Designing a minibinder for a Haliotis single-stranded DNA-binding protein

The target is a mitochondrial-like single-stranded DNA-binding protein from Haliotis, or possibly one domain of it.

Target sequence: MLRSLISRVVAPLSRRVGRRCMADFTGNASDMQVMRFEKSVNQVNLLGRLGRDAELRGSAEHPVVVFSMATNSVYTKQDGQTVSHVDWHRVSVFKPGLREKVAINLKKGDRVFVSGMLRYDEYVDSNENVQKSSTILASDLVNLTKRYLGSEDS

Starting binder: MSLVEIYAELMRGLREQFARILQIVRDEKGGSEDLPEIIRELRRIYRKQRRKLMRTLPSNLRAQ

Co-folded model of the target and the binder:
Amino acid sequence: MLRSLISRVVAPLSRRVGRRCMADFTGNASDMQVMRFEKSVNQVNLLGRLGRDAELRGSAEHPVVVFSMATNSVYTKQDGQTVSHVDWHRVSVFKPGLREKVAINLKKGDRVFVSGMLRYDEYVDSNENVQKSSTILASDLVNLTKRYLGSEDS
Amino acid sequence: MSLVEIYAELMRGLREQFARILQIVRDEKGGSEDLPEIIRELRRIYRKQRRKLMRTLPSNLRAQ
Repeated sequence: MLRSLISRVVAPLSRRVGRRCMADFTGNASDMQVMRFEKSVNQVNLLGRLGRDAELRGSAEHPVVVFSMATNSVYTKQDGQTVSHVDWHRVSVFKPGLREKVAINLKKGDRVFVSGMLRYDEYVDSNENVQKSSTILASDLVNLTKRYLGSEDS
Repeated sequence: MSLVEIYAELMRGLREQFARILQIVRDEKGGSEDLPEIIRELRRIYRKQRRKLMRTLPSNLRAQ
């Protein structure tokens, strides 16, 4: 139960914080006034390659550009053989400006660096099964593939 | 080990990660004309991430 991180745990640490615990309304009695949520770090850095052109999706009110990028890893088995593995990462670009730039410039095969945060979503498929997916919400992107005068059909 | 020392280790780790990224890029691009701009962009992103990590330092450490 991921929602259980509502940690009825009131991290009782301080002596002067506002005395309402918002998460505790569901049954907690903590009187610690936690006025702000705990800071976290969620940061992903990927250097890889696009498998397909980036695609504009969503609605006119909530547009998003999506693509997948591959990263390679190599590891050695116990018998000394090396094995390569490819992981595919879904990337979503909501940030205005970056979204438009990516939609125009990012093409199949481009070498790209992406930084952002890892996000998980759930949806119900046509068989009424709950499915889970992940995406990287891009905040920064650097396209390493150079395009000059030869990109007339980009 | 103090939390300040722990953050110093985290900052070293972040710097080393970006050093590896930069090395890969230099090896791939060689002397390409756009390499200096790419390096500048990656360094900007590194500095942005460094600042974000420092902002997670608990304020009680600054009051010790």

Every structure here is a prediction, and every statement about binding is inferred from those structures rather than measured.

1. With the starting binder as the reference, what do G13->Q and A19->P in helix 1 and Q49->N in helix 2 do? Predicted affinity decreases sharply. The variant has no reliable pose, so its contacts cannot be read. In the reference, only Q49 of the three holds the target, packing against its Q43 and hydrogen-bonding to its N45. A proline inside a helix may well disrupt the fold, but the swaps cannot be separated. None is kept.

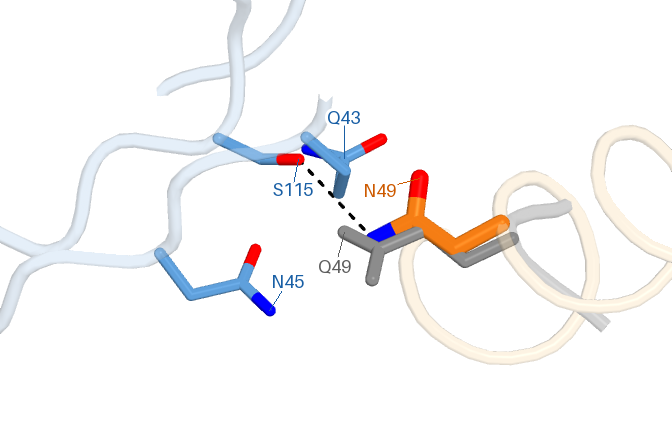
Q49->N beside target Q43, N45 and S115, with the old side chain in gray, the new one in orange and target residues in blue. Each close-up shows one of several predicted models, with close polar atoms joined by dashes; the text counts only contacts that most of the models share.

2. What follows from M11->F in helix 1 with E41->Q, R62->A and A63->L in helix 2? Predicted affinity increases, and this variant becomes the reference. Binder E41 only grazes target V142, whereas Q41 packs against it, perhaps because a neutral amide sits more easily by a hydrophobic side chain than a charge does. The other positions make no lasting contact before or after, though they may still contribute.

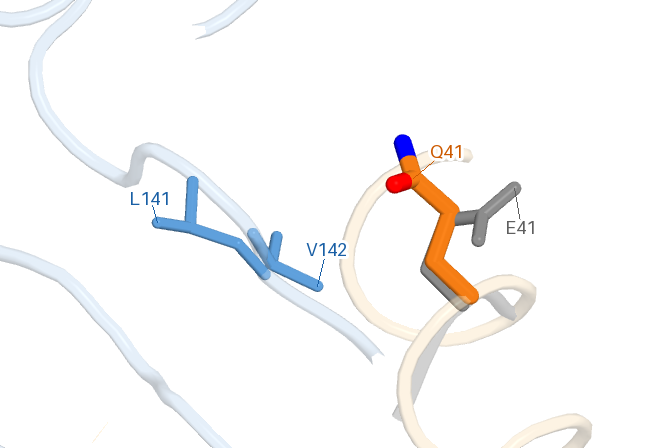
E41->Q with target L141 and V142.

3. How does the binder fare with F18->L in helix 1 and L42->V and R44->L in helix 2? There is a large decrease in predicted affinity. Binder F18 rests on target N45 and F113, and L18 loses both. V42 still meets target F113, while position 44 stays clear. The pose moves, bringing binder Y46 to target N45 and F113 and binder Q49 to target S115. These new contacts seem not to replace the lost ring, and the reference stands.

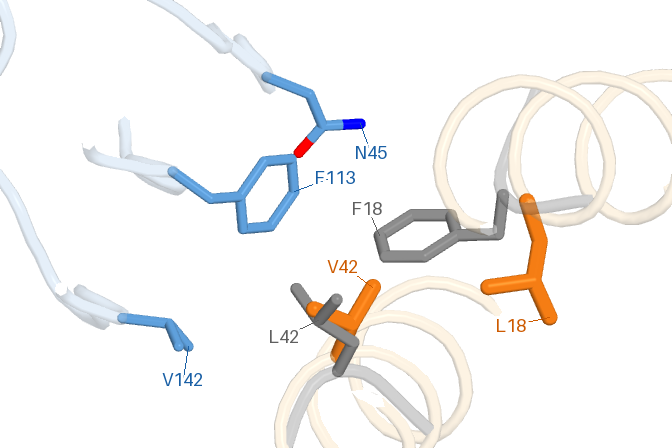
L42->V and F18->L near target N45, F113 and V142.

4. What if E28->W in helix 1 joins I38->F, I45->R and K48->T in helix 2? Predicted affinity decreases steeply, and the swaps are dropped. No trustworthy pose emerges. In the reference, binder E28 and K48 form salt bridges with target R111 and D140, I38 packs against target V142 and L144, and I45 against target F113 and D140. Removing those charges while crowding the hydrophobic contacts is probably too much at once.

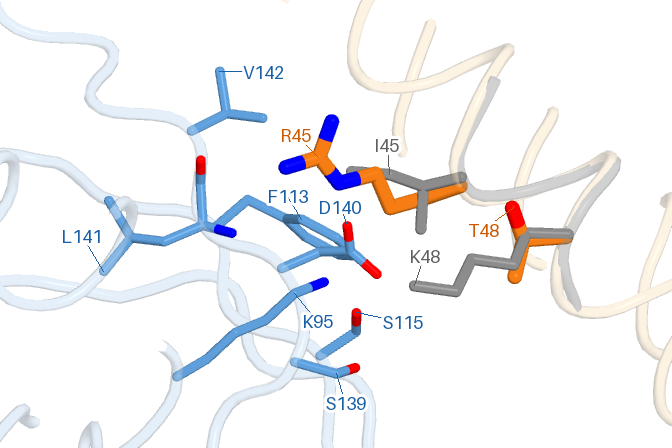
I45->R and K48->T, laid onto the reference pose, near target K95, F113, D140 and V142.

5. Consider K29->L in helix 1 with Q49->N and L57->F in helix 2: what changes? Predicted affinity decreases, so the reference stays. Binder K29 hydrogen-bonds to the backbone of target L144, while L29 can only pack against that residue. N49 retains target Q43 and N45 and adds a hydrogen bond to S115. Position 57 loses its faint touch on target K39. As the pose shifts, binder R55 gives up its backbone hydrogen bond to K39, and binder T56 settles against target K39 and S40. The lost hydrogen bonds may outweigh these gains.

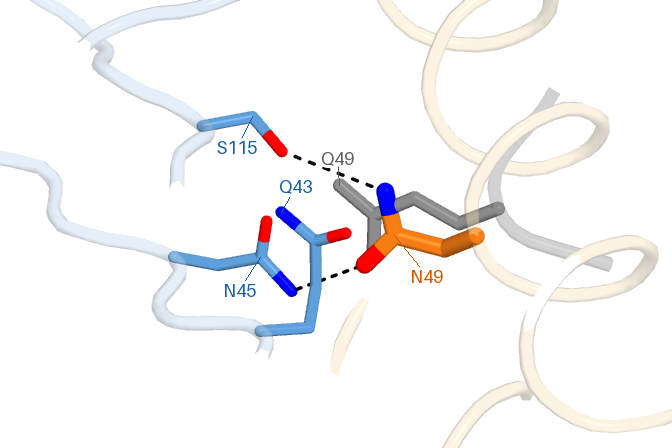
Q49->N among target Q43, N45 and S115.

6. What does Q41->W in helix 2 do alone? It causes a large decrease in predicted affinity and is discarded. Binder Q41 packs against target V142, but W41 hardly reaches it and the pose moves. The rigid indole probably cannot fit where the slim, flexible glutamine lies, so more hydrophobic surface does not mean better packing.

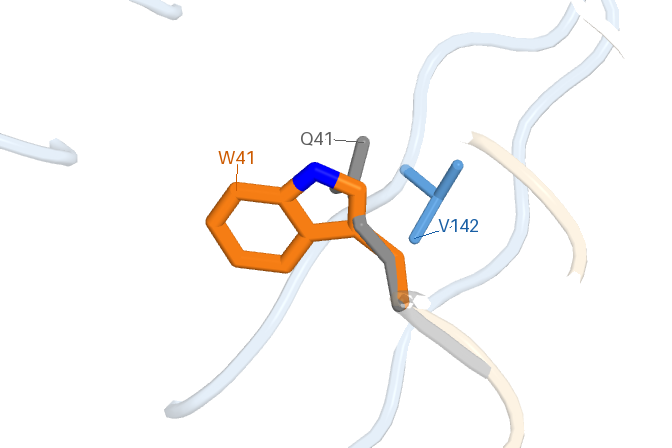
Q41->W beside target V142, with the old binder laid onto the new pose.

7. What comes of F18->S in helix 1, S32->Y in the loop, and L42->I and R44->M in helix 2? Predicted affinity decreases, and the reference is unchanged. Binder S18 loses target N45 and F113, and I42 only skims target F113 and V142. Y32 brushes target K146, and M44 stays clear. In the shifted pose, binder K29 packs against target L144 and binder Y46 against F113. As in variant 3, weaker cover of F113 from positions 18 and 42 is a plausible cause.

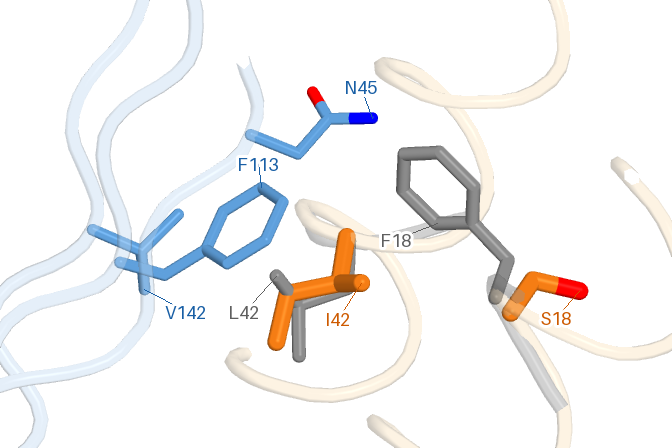
L42->I and F18->S near target N45, F113 and V142.

8. How do Q17->L in helix 1 and R44->S, K48->R and L53->V in helix 2 compare with the reference? They decrease predicted affinity and are not kept. Binder L17 packs against target N45 but cannot hydrogen-bond to it as Q17 does. V53 loses a light touch on target V41, S44 makes no contact, and the pose shifts. R48 keeps the salt bridge to target D140 and avoids the like charge of target K95, a seeming benefit that the other swaps may mask.

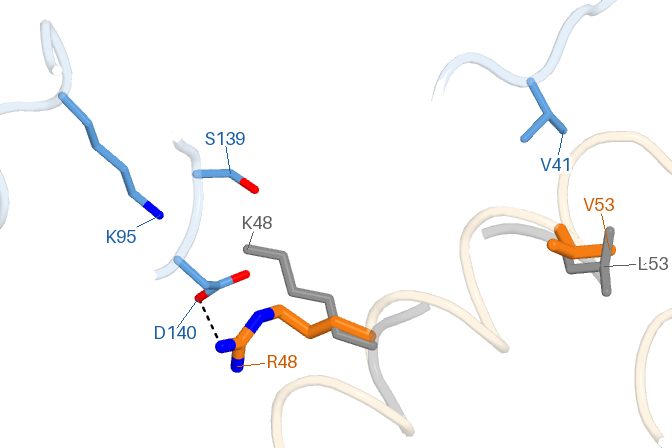
K48->R and L53->V with target V41, K95, S139 and D140.

9. What is the effect of Q17->E in helix 1, S32->K in the loop and D34->L in helix 2? Predicted affinity decreases greatly, leaving the reference in place. Binder E17 still hydrogen-bonds to target N45, and position 32 has no stable contact. Binder D34 lies against target K146, and L34 loses that contact along with a complementary charge. The binder moves: its F18 leaves target N45 and its I38 leaves target V142. New contacts with target L149 and the backbone of N42 apparently fail to compensate.

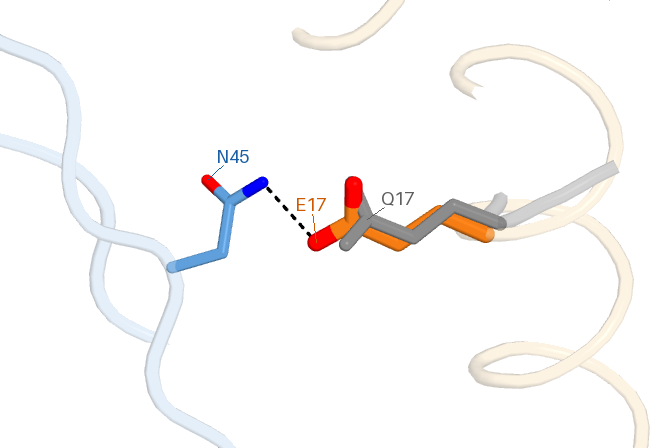
Q17->E beside target N45, with the old binder laid onto the new pose.

10. What happens with P58->R, near the end of helix 2? Predicted affinity increases, making this the new reference. Neither side chain holds the target, but the pose shifts. Binder T56 and S59 now pack against target K39, and binder N60 hydrogen-bonds to its backbone, while the bond from binder R55 is lost. Removing the proline probably lets the helix run on more regularly and lie along this target loop.

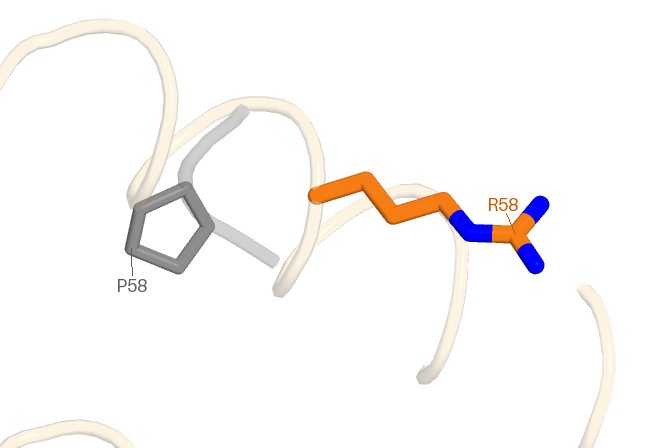
P58->R, with the old binder laid onto the new pose and no target residue close enough to draw.

11. Does L22->M in helix 1 make a difference? Predicted affinity is essentially unchanged, and the reference keeps L22. Neither residue has a steady contact with the target, and their similar size and hydrophobicity probably leave the helix undisturbed.

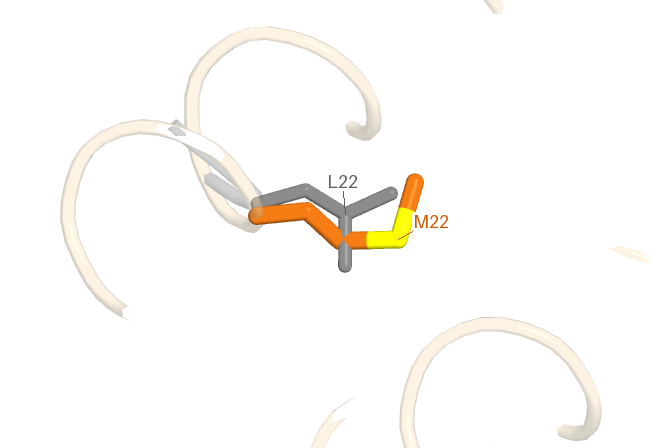
L22->M, with no target residue near enough to appear.

12. What results from I21->L in helix 1, E33->V in the loop, and L42->I and N60->S in helix 2? A steep decrease in predicted affinity rules out this set. Binder L21 keeps target F113 and adds L47, and position 33 grazes target K146 either way. However, binder I42 leaves F113 and only brushes target V142, while S60 loses the hydrogen bond to the backbone of target K39. Either loss could matter.

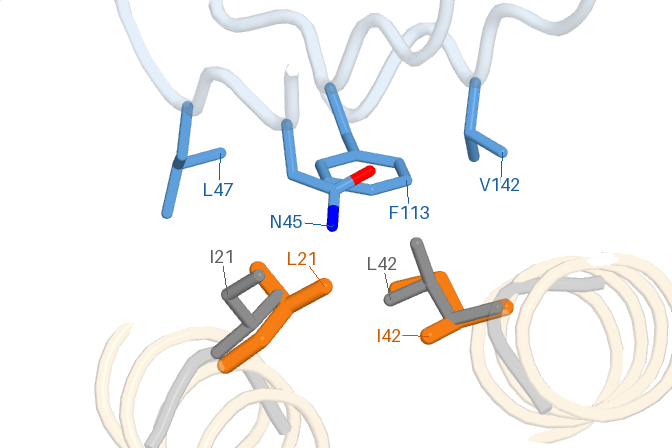
I21->L and L42->I near target N45, L47, F113 and V142.

13. What about L42->M in helix 2 by itself? Predicted affinity stays about level, and L42 remains in the reference. Binder M42 packs against target F113 just as leucine does. Both lack a branch at the beta carbon, which may suit this helical site better than valine or isoleucine, though those are tried only alongside other swaps.

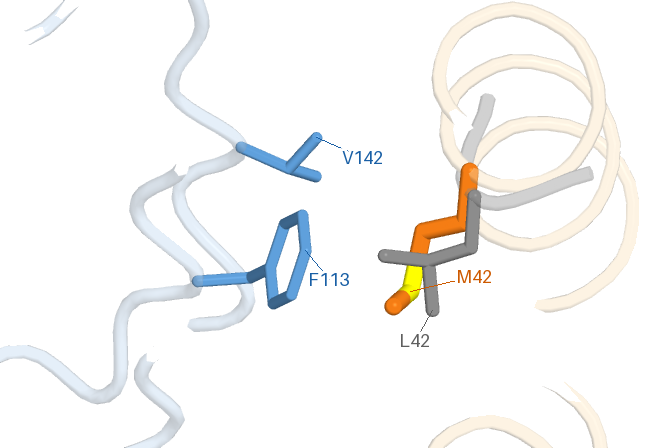
L42->M beside target F113 and V142.

14. How does I21->V in helix 1 fare with I39->Y, Q49->N and N60->H in helix 2? Predicted affinity decreases sharply, and the reference stands. Binder V21 still meets target F113, Y39 stays clear, and N49 again adds target S115 to its usual partners. H60 loses the hydrogen bond to the backbone of target K39 and merely skims target E38. The pose shifts, and binder L63 leaves target R36. A loosened helix end is a likely contributor.

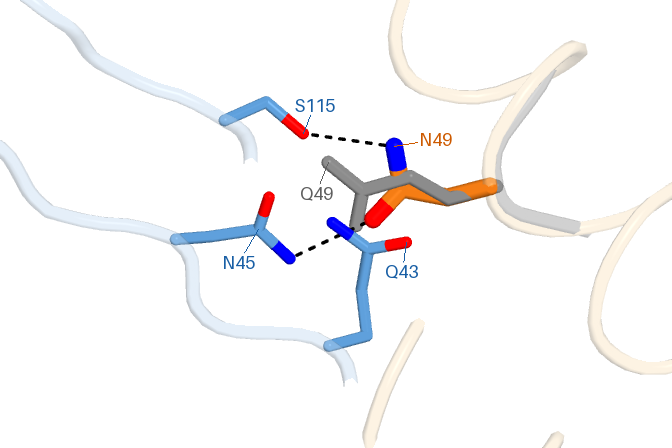
Q49->N with target Q43, N45 and S115, the old binder laid onto the new pose.

15. What do Q17->Y and E28->Y in helix 1 and Q49->T in helix 2 bring? The decrease in predicted affinity is large, so none is retained. Binder Y28 packs against target R111 and L144 but forfeits the salt bridge to R111. T49 keeps target Q43 but loses the hydrogen bond to N45, while Y17 bonds to the N45 backbone instead of its side chain. Binder F18 also leaves N45, and binder L63 leaves target R36. Fresh contacts with target N42 and S40 seem a poor trade for these losses.

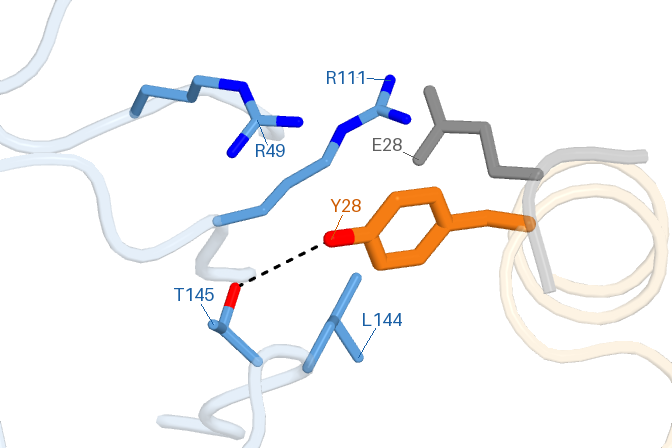
E28->Y among target R49, R111, L144 and T145.

16. What if K29->L in helix 1 is combined with I45->T and L63->A in helix 2? Predicted affinity decreases greatly, and the reference holds. Binder L29 again trades the backbone hydrogen bond to target L144 for packing. T45 keeps target F113 and D140 and gains a hydrogen bond to D140, and binder K48 is no longer close to target K95. But binder L63, which in this reference lies across target R36, F37 and E38, shrinks to an alanine that scarcely reaches R36. Reduced hydrophobic bulk at 45 and 63 may add to the cost at 29.

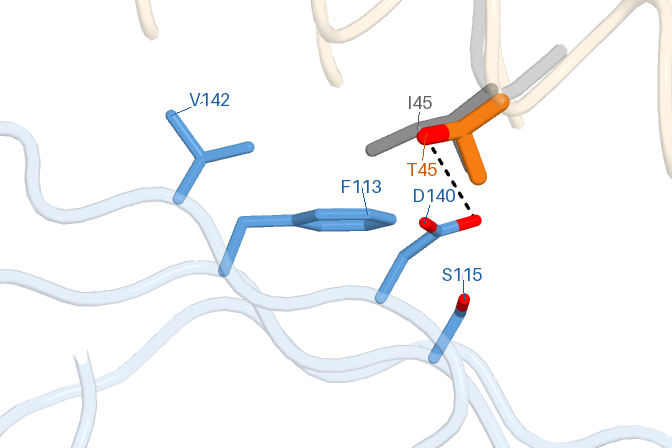
I45->T with target F113, S115, D140 and V142.

17. What follows from I6->E, F18->Y and R20->E, all in helix 1? Predicted affinity increases, and the variant takes over as the reference. Binder Y18 keeps the ring against target N45 and F113 and gains a hydrogen bond to N45, as its added hydroxyl allows. This is the most visible explanation, although E6 and E20, which make no lasting contact, could help through overall charge.

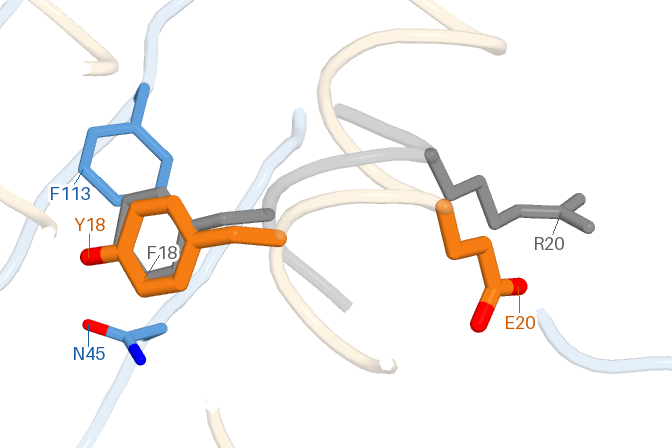
F18->Y and R20->E, with target N45 and F113.

18. What does N60->M in helix 2 do alone? Predicted affinity decreases sharply, and the swap is dropped. Binder N60 packs against target K39 and hydrogen-bonds to its backbone, and M60 does neither. The pose moves, taking binder T56 off K39 and binder L63 off target E38, although binder I38 gains target V142. The asparagine amide appears to pin the helix end to this loop, consistent with the serine and histidine variants.

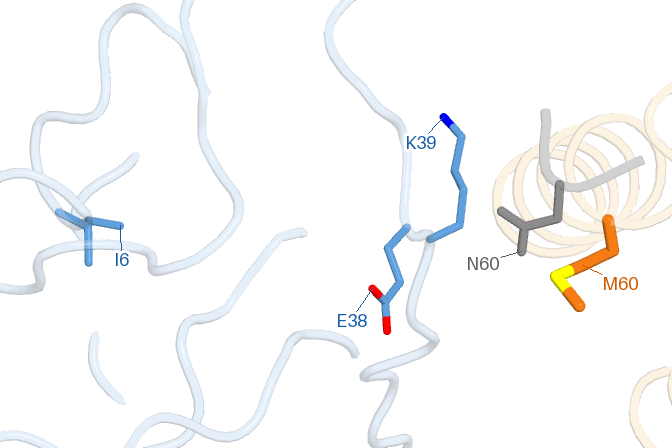
N60->M near target I6, E38 and K39.

The best design is variant 17, whose interface is confidently modelled and whose predicted affinity is far above the starting binder's. It carries I6->E, M11->F, F18->Y, R20->E, E41->Q, P58->R, R62->A and A63->L.

Final binder: MSLVEEYAELFRGLREQYAEILQIVRDEKGGSEDLPEIIRQLRRIYRKQRRKLMRTLRSNLALQ

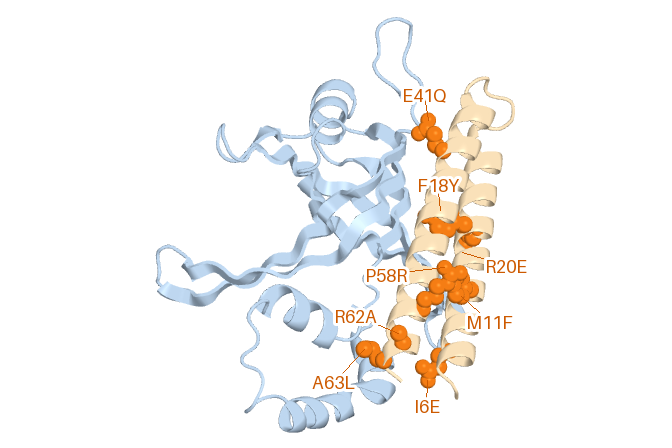
The whole final complex, with the target in pale blue, the binder in pale orange and side chains that differ from the start as orange spheres.

The predictions favor a binder that covers target F113 with hydrophobic side chains: an aromatic ring at 18, isoleucine at 21 and 45, and leucine or methionine at 42. Beside this patch, target N45 suits hydrogen-bonding partners, here binder Q17, Y18 and Q49. Binder I24 covers target L47, V25 and I38 meet target L144, and a slim, neutral Q41 fits against target V142.

Around the rim, the favored designs pair binder E28 with target R111, E33 and D34 with target K146, K48 with target D140, and K29 with the backbone of target L144. At the end of helix 2, they have no proline at 58, an asparagine at 60 for the backbone of target K39, and a leucine at 63 against target V10 and E38.

The clearest things to avoid, because they are tried singly, are tryptophan at 41 and methionine at 60. On the weaker evidence of combined swaps, the predictions also disfavor losing the ring at 18, beta-branching at 42, shortening Q49, and replacing the rim's salt bridges and hydrogen bonds with plain packing.